The target was a bacterial antitoxin Xre/MbcA/ParS-like toxin-binding domain-containing protein: MSALLTEAQRVHDARHLSDRLIAEATGAAPSTARDWLAGRSVPTGSRADRLIELVEITDRLARVMDPEYIPIWLSRPLEVLDDDKPIERLAQGDYRSVAQLIGEIEYGVT

The starting binder was a 119-residue nanobody: QVQLVESGGGLVQPGGSLRLSCAASGFAIIDYLMYWVRQAPGKGPEWLSHMSAFGSNAKYTDSVKGRFTISRDNAKNTLYLQMNSLKPDDTAVYYCVAKDIFNVLKSYWGQGTQVTVSS

Computed backbone of the complex, before any changes:
Amino acid sequence: MSALLTEAQRVHDARHLSDRLIAEATGAAPSTARDWLAGRSVPTGSRADRLIELVEITDRLARVMDPEYIPIWLSRPLEVLDDDKPIERLAQGDYRSVAQLIGEIEYGVT
Amino acid sequence: QVQLVESGGGLVQPGGSLRLSCAASGFAIIDYLMYWVRQAPGKGPEWLSHMSAFGSNAKYTDSVKGRFTISRDNAKNTLYLQMNSLKPDDTAVYYCVAKDIFNVLKSYWGQGTQVTVSS
């Protein structure tokens, strides 16, 4: 199995992201995300990049919150993101703003 | 109104132990990323440990790992820092900090409690 498909399954299973959230983060249709999770197809191009970024973001979030809350955080409009949802920023390729926010959450008190 | 109140500081000999408490009111500490931070005289604040929001994952800075333990009692809405094998370098004011993971600009600090490790 592709390493990328293994990571998609891990995000779904260990980070509690639905096929709809994975699709949203990658710019794919939900049926396409389901195909990835079933091993019927492999993401390529920008969709593969967005999935890699999603994996990295969810791993970092697990350091500051219970993994069951990761989908909630990703779906919540946040004032510091001009009321965008983190998942929307990820879909736009704006990994950097989301990663910086997580760093500020984790270490910004000092 | 949100409030954090630290207690349990004091004077202790090297090698001794203290347990710090941080009683929270106005919010449920399980919902927040909770921290212990200390500030020694003439130094900037130093992050020591935090406990994940909605969970129990704890992380520690290297200098306290193995000696200090962060814990939370949700029923009492209180955060703890168990400090063992204390050293003179641990002398500082210790602060409890809460951060809203949904609003990074909103953090709450207690008044601090003094810990002095001296012969």

The site included the target's Arg63 to Tyr69 stretch, a largely hydrophobic patch around Trp73, Leu78 and Val80, and the helix and tail running from Leu101 to Thr110. The nanobody met it with all three CDRs and some framework residues. Numbering is sequential along each chain, not by an antibody scheme. All structures and binding effects here were computed, not measured. Each trial edited the best design so far, called the template.

## Trial 1: Phe54→Trp

In CDR2, Phe54 rested against target Tyr69. The predicted effect of Phe54→Trp was unfavorable for binding, so the template stayed. Tryptophan lay against the same tyrosine and found no new partner. The contacts did not explain the loss.

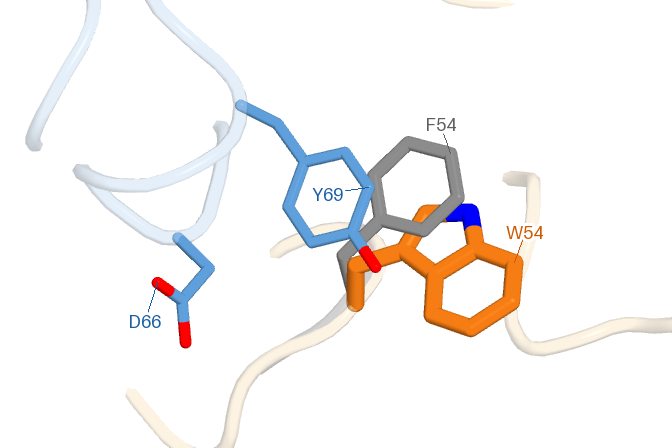
Binder edit Phe54→Trp, with the old side chain in gray, the new one in orange, and target Asp66 and Tyr69 in blue. Each close-up shows one of several predicted models, with close polar atoms joined by dashes; only those that persist from model to model count as bonds in the text.

## Trial 2: Ser52→Gly, Phe102→Leu

Binder Ser52 touched target Val64 and Met65, while Phe102 in CDR3 sat against target Trp73, Arg76 and Leu78. The two edits rendered the binder far less potent in the prediction and were dropped. No reliable binding arrangement emerged. A looser CDR2 or the loss of aromatic packing could have been responsible, but neither was tested alone.

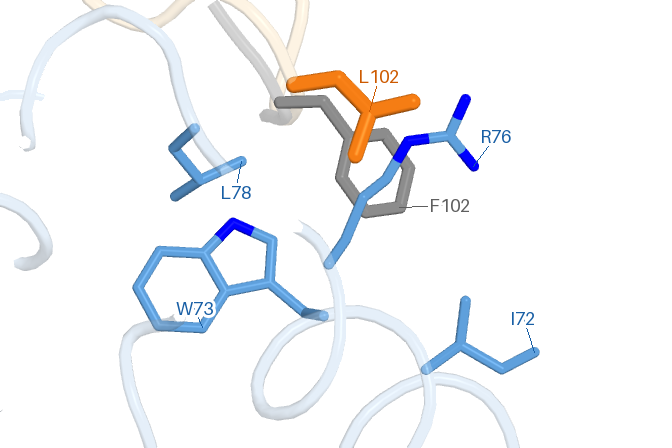
Phe102→Leu beside target Ile72, Trp73, Arg76 and Leu78.

## Trial 3: Leu33→Asn, Tyr35→Ser, Ile101→Leu

In CDR1, Leu33 touched target Val64 and Ile105, and Tyr35 hydrogen-bonded to the target's Ile105 backbone and touched its Val109. Binder Ile101 met target Met65 and Trp73. With these edits, predicted binding suffered badly, and the template stayed. The nanobody could not be placed with confidence. Trading two hydrophobic contacts for small polar side chains plausibly hurt, though the reshaped CDR3 residue may also have contributed.

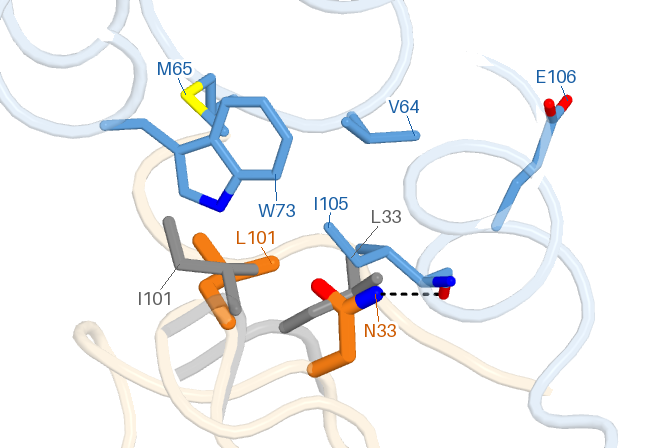
Ile101→Leu and Leu33→Asn with target Val64, Met65, Trp73, Ile105 and Glu106.

## Trial 4: Val97→Met

Val97, at the base of CDR3, packed against target Val109. The computed effect of Val97→Met was unfavorable, and valine stayed. Methionine only grazed target Gly108 and Val109. Target Val109 gained contact with binder Val37 and Trp47 but lost binder Tyr35, suggesting that the longer side chain had displaced the tail.

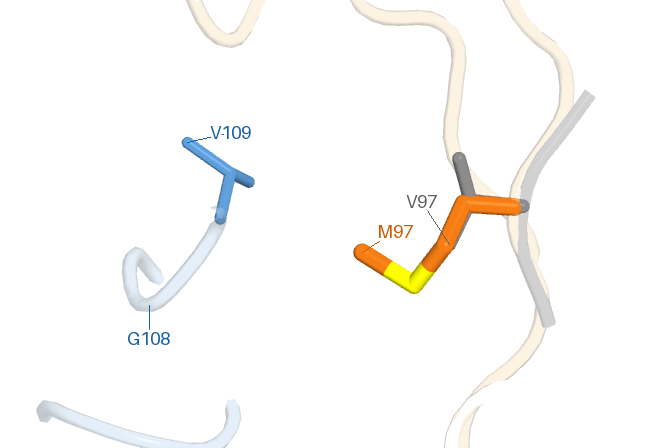
Val97→Met next to target Gly108 and Val109.

## Trial 5: Asn57→Leu

Asn57 in CDR2 only brushed target Ala62. Asn57→Leu made the nanobody a stronger predicted binder and entered the template. Leucine packed against target Arg63 and Val64, while binder His50 gained a hydrogen bond to the target's Arg63 backbone and binder Ser52 gained one to target Asp66. A nonpolar side chain probably suited the valine and the arginine's aliphatic stem better than an amide had.

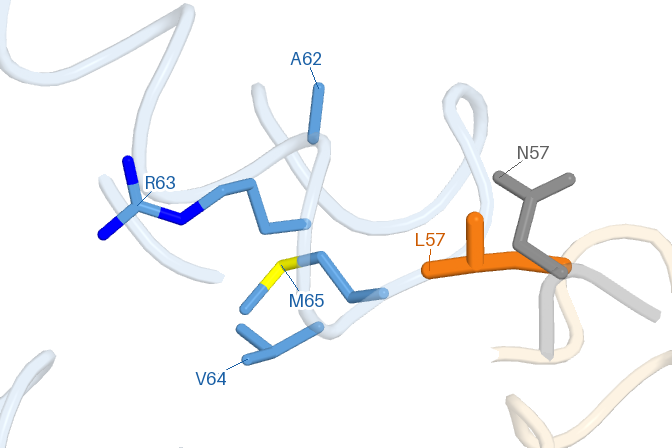
Asn57→Leu with target Ala62, Arg63, Val64 and Met65.

## Trial 6: Ile30→Tyr

Ile30 in CDR1 made glancing contact with target Tyr69. With Ile30→Tyr, modelled binding suffered, and the edit was dropped. The new ring found no stable partner, and binder Ser52, Ala53 and Phe54 lost their existing hydrogen bonds to target Asp66, although Ala53 paired with the target backbone instead. The cost may have been indirect, through a shift in CDR2.

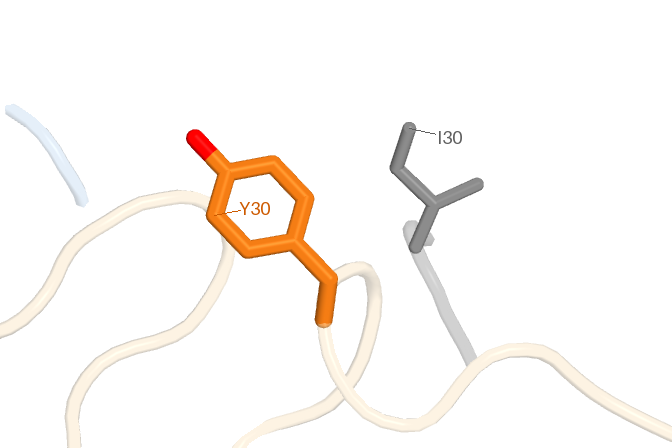
Ile30→Tyr, with no target residue near enough to be drawn.

## Trial 7: Leu57→Glu

The template's Leu57 lay against target Arg63 and Val64. The predicted effect of Leu57→Glu was strongly unfavorable, so leucine stayed. Despite the nearby arginine, glutamate made no lasting contact, and CDR2 lost hydrogen bonds to target Asp66. A carboxylate is costly to pull out of water, which probably made it a poor match for this nonpolar spot.

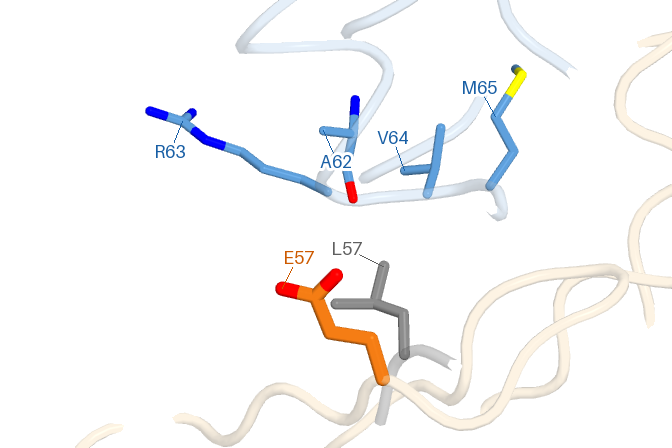
Leu57→Glu with target Ala62, Arg63, Val64 and Met65.

## Trial 8: Tyr35→Leu, Ser56→Lys, Leu57→Tyr

Binder Tyr35 engaged target Ile105 and Val109, Ser56 hydrogen-bonded to target Asp66 through both backbone and side chain, and Leu57 covered target Arg63 and Val64. Together the edits left the binder far weaker in the prediction, and none was kept.

Leu35 had no stable target contact, and Tyr57 only skimmed target Ala62 and Asp66. Lys56 formed a salt bridge with target Glu68 but lost the Asp66 hydrogen bonds. The new charge pair apparently could not offset the losses at all three positions.

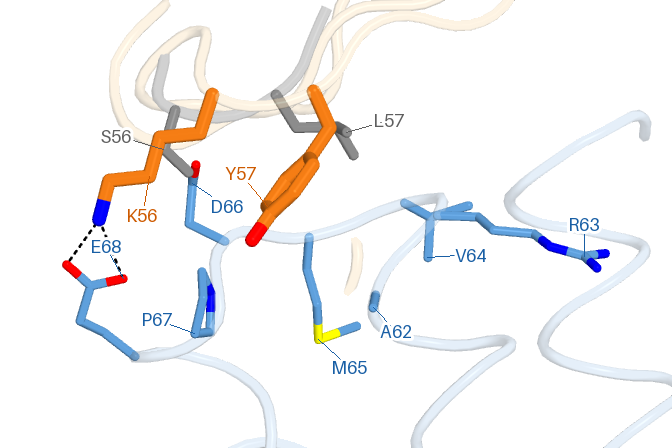
Leu57→Tyr and Ser56→Lys along target Ala62 through Glu68.

## Trial 9: Val104→Pro

Val104 in CDR3 touched target Val80 and Ile105. With Val104→Pro, predicted binding improved, and proline joined the template. It packed against target Leu101 and Ile105, while binder Leu105 gained contact with target Glu104. Proline restricts the backbone while offering a nonpolar ring, so it may have held the loop in a suitable shape.

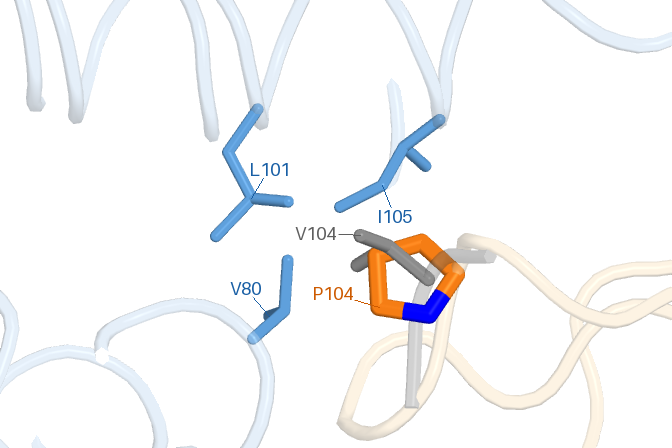
Val104→Pro among target Val80, Leu101 and Ile105.

## Trial 10: Leu33→Ile, Ala53→Pro, Phe54→Gly

Binder Leu33 by now only grazed target Val64 and Ile105. Binder Ala53 and Phe54 both touched target Tyr69 and made backbone hydrogen bonds to target Asp66. The computed effect was favorable for binding, and all three edits were carried forward.

Ile33 packed against target Val64 and Ile105, and Pro53 against target Met65 and Tyr69. Gly54 kept its backbone bond to target Asp66, and binder Gly55 added another, while Leu57 shifted onto target Met65. The proline-glycine pair may have helped CDR2 turn around the aspartate, but no edit was isolated.

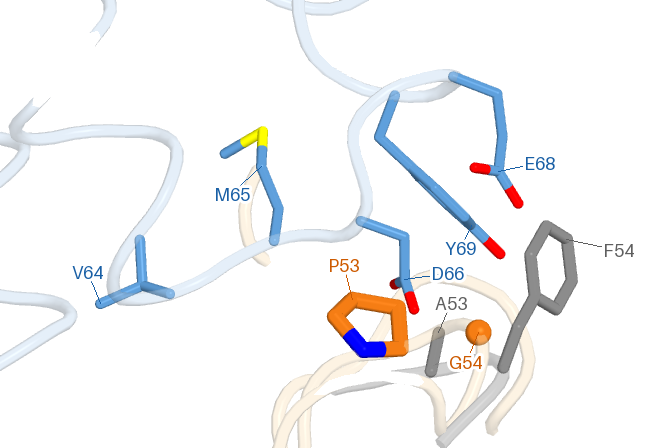
Ala53→Pro and Phe54→Gly with target Val64, Met65, Asp66, Glu68 and Tyr69.

## Trial 11: Ile101→Trp, Pro104→Asn

Binder Ile101 contacted target Met65, Tyr69, Trp73 and Ile105, and Pro104 also met target Ile105. The edits rendered the binder much less potent in the model and were discarded. Trp101 kept the other partners but lost target Ile105, and Asn104 only brushed target Glu79 and Val80. Weaker packing on that helix was a likely cause, perhaps along with a more flexible loop.

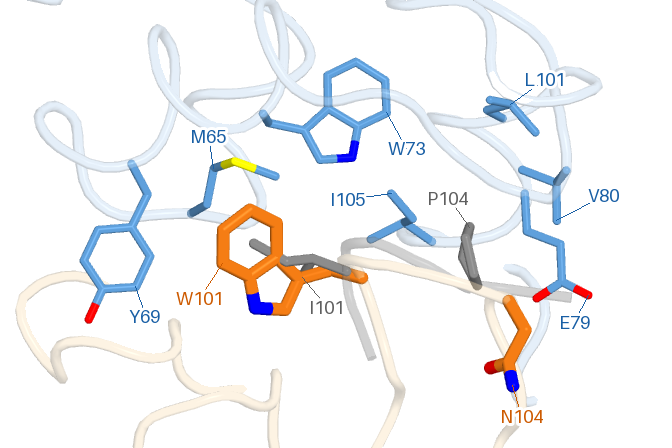
Ile101→Trp and Pro104→Asn with target Met65, Tyr69, Trp73, Glu79, Val80, Leu101 and Ile105.

## Trial 12: Gly54→Phe, Ser56→His

Binder Gly54 and Ser56 both hydrogen-bonded to target Asp66. With this pair of edits, predicted binding suffered greatly, and the template stayed. Phe54 packed against target Asp66, Glu68 and Tyr69, and His56 still bonded to the aspartate. However, binder Gly55 lost its bond there, Lys99 lost a salt bridge to target Glu104, and Ile101 left target Ile105. The added bulk may have unsettled the wider interface.

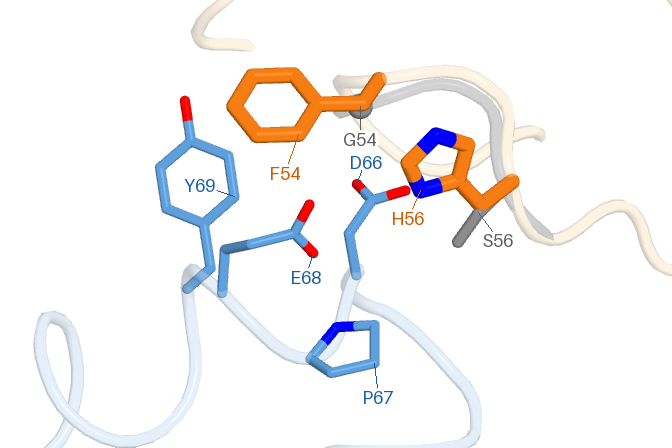
Gly54→Phe and Ser56→His beside target Asp66, Pro67, Glu68 and Tyr69.

## Trial 13: Ile30→Thr

Binder Ile30 hydrogen-bonded to target Tyr69 through its backbone. The predicted effect of Ile30→Thr was roughly neutral, and isoleucine stayed. Threonine made the same bond, presumably because a main-chain contact could tolerate another compact, branched side chain.

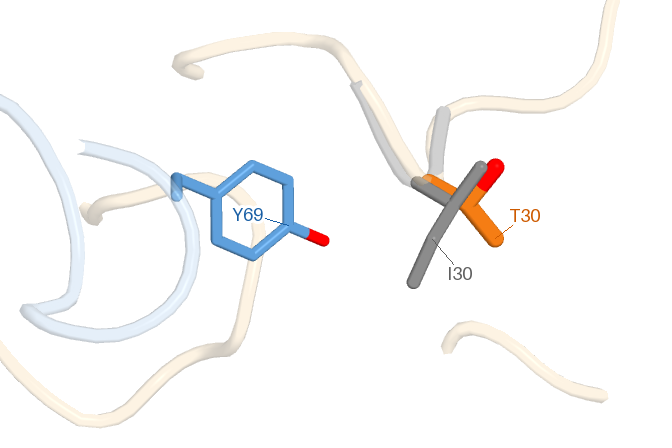
Ile30→Thr next to target Tyr69.

## Trial 14: Gly54→Trp, Ser56→Arg

The template's Gly54 held target Asp66 through its backbone, and Ser56 did so through both backbone and hydroxyl. These edits made the nanobody a far weaker predicted binder and were dropped. Trp54 covered target Asp66, Glu68 and Tyr69. Arg56 formed a salt bridge with target Glu68 but lacked the side-chain bond to Asp66, and binder Ile101 again lost target Ile105. Two large residues probably fitted this turn poorly.

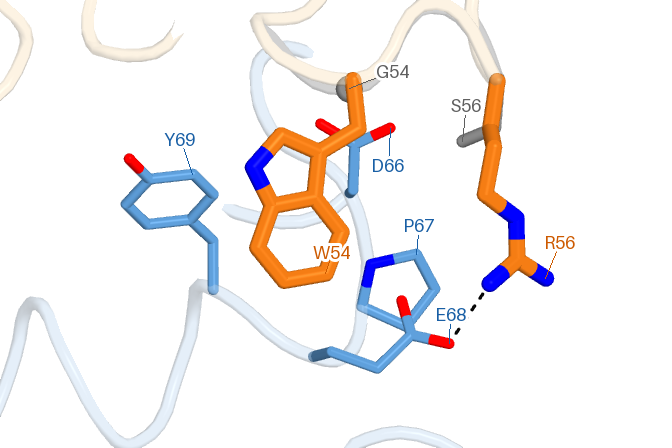
Gly54→Trp and Ser56→Arg beside target Asp66, Pro67, Glu68 and Tyr69.

## Trial 15: Gly54→Leu, Leu57→Asn

Binder Gly54 bonded to target Asp66, and Leu57 rested on target Met65. With both replaced, modelled binding was essentially unaffected, and the template stayed. Leu54 kept the backbone bond and packed against target Asp66, Glu68 and Tyr69, while Asn57 hydrogen-bonded to the target's Ala62 backbone. Gains and losses may have cancelled.

Binder Ile101 lost target Ile105 here too, so that loss alone could not explain trials 12 and 14. Replacing Ser56, or placing an aromatic ring at binder position 54, seemed likelier causes.

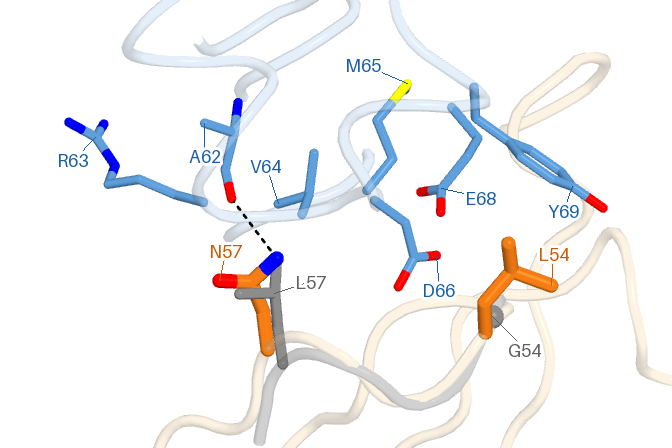
Leu57→Asn and Gly54→Leu with target Ala62 through Asp66, Glu68 and Tyr69.

## Trial 16: Leu105→Phe, Ser107→Ile

In CDR3, Leu105 touched target Val80 and Glu104, while Ser107 had no consistent target partner. The predicted effect of the pair was favorable, and both entered the template. Phe105 kept the same partners, and Ile107 reached target Val109. Binder Lys99 gained hydrogen bonds to the backbone of target Ile105 and Tyr107, although binder Tyr35 lost its own bond to target Ile105 and binder Ile33 lost its packing. Extra nonpolar cover for the tail plausibly helped, but the two edits were not tested separately.

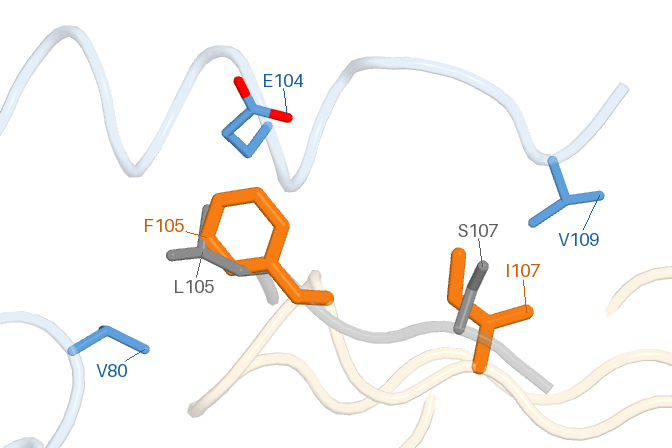
Leu105→Phe and Ser107→Ile with target Val80, Glu104 and Val109.

## The resulting design

The best design overall came from trial 16 and carried Leu33→Ile, Ala53→Pro, Phe54→Gly, Asn57→Leu, Val104→Pro, Leu105→Phe and Ser107→Ile. It was predicted to bind far better than the start, with a confidently modelled interface.

Its sequence was: QVQLVESGGGLVQPGGSLRLSCAASGFAIIDYIMYWVRQAPGKGPEWLSHMSPGGSLAKYTDSVKGRFTISRDNAKNTLYLQMNSLKPDDTAVYYCVAKDIFNPFKIYWGQGTQVTVSS

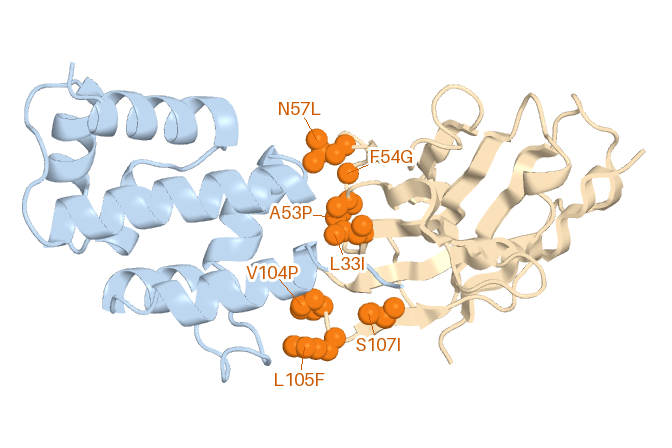
The whole final complex, with the target in pale blue, the binder in pale orange and the side chains changed from the start as orange spheres.

## What the target wants

The predictions favored a compact CDR2 turn around target Asp66, with hydrogen bonds from binder Ser52, Ser56 and the backbones of Gly54 and Gly55. Nonpolar residues flanked it, with Pro53 on target Met65 and Tyr69 and Leu57 on target Val64 and Met65.

In CDR3, they favored hydrophobic side chains: Ile101 against target Met65 and Tyr69, Phe102 on the target's Trp73 patch, Pro104 against target Leu101 and Ile105, and Phe105 by target Val80. Binder Tyr35, Val97 and Ile107 surrounded target Val109, while binder Lys99 bonded to the nearby target backbone. Of the retained edits, only Asn57→Leu and Val104→Pro were tested alone, so the others shared credit with their companions.

The predictions disfavored glutamate at binder position 57, methionine at 97, tyrosine at 30 and tryptophan at 54. Every combination that replaced binder Tyr35, Ser52, Ser56, Ile101 or Phe102 also fared far worse, though none isolated the cause. New salt bridges to target Glu68 did not rescue predicted binding in designs that gave up hydrogen bonds to target Asp66 and hydrophobic packing elsewhere.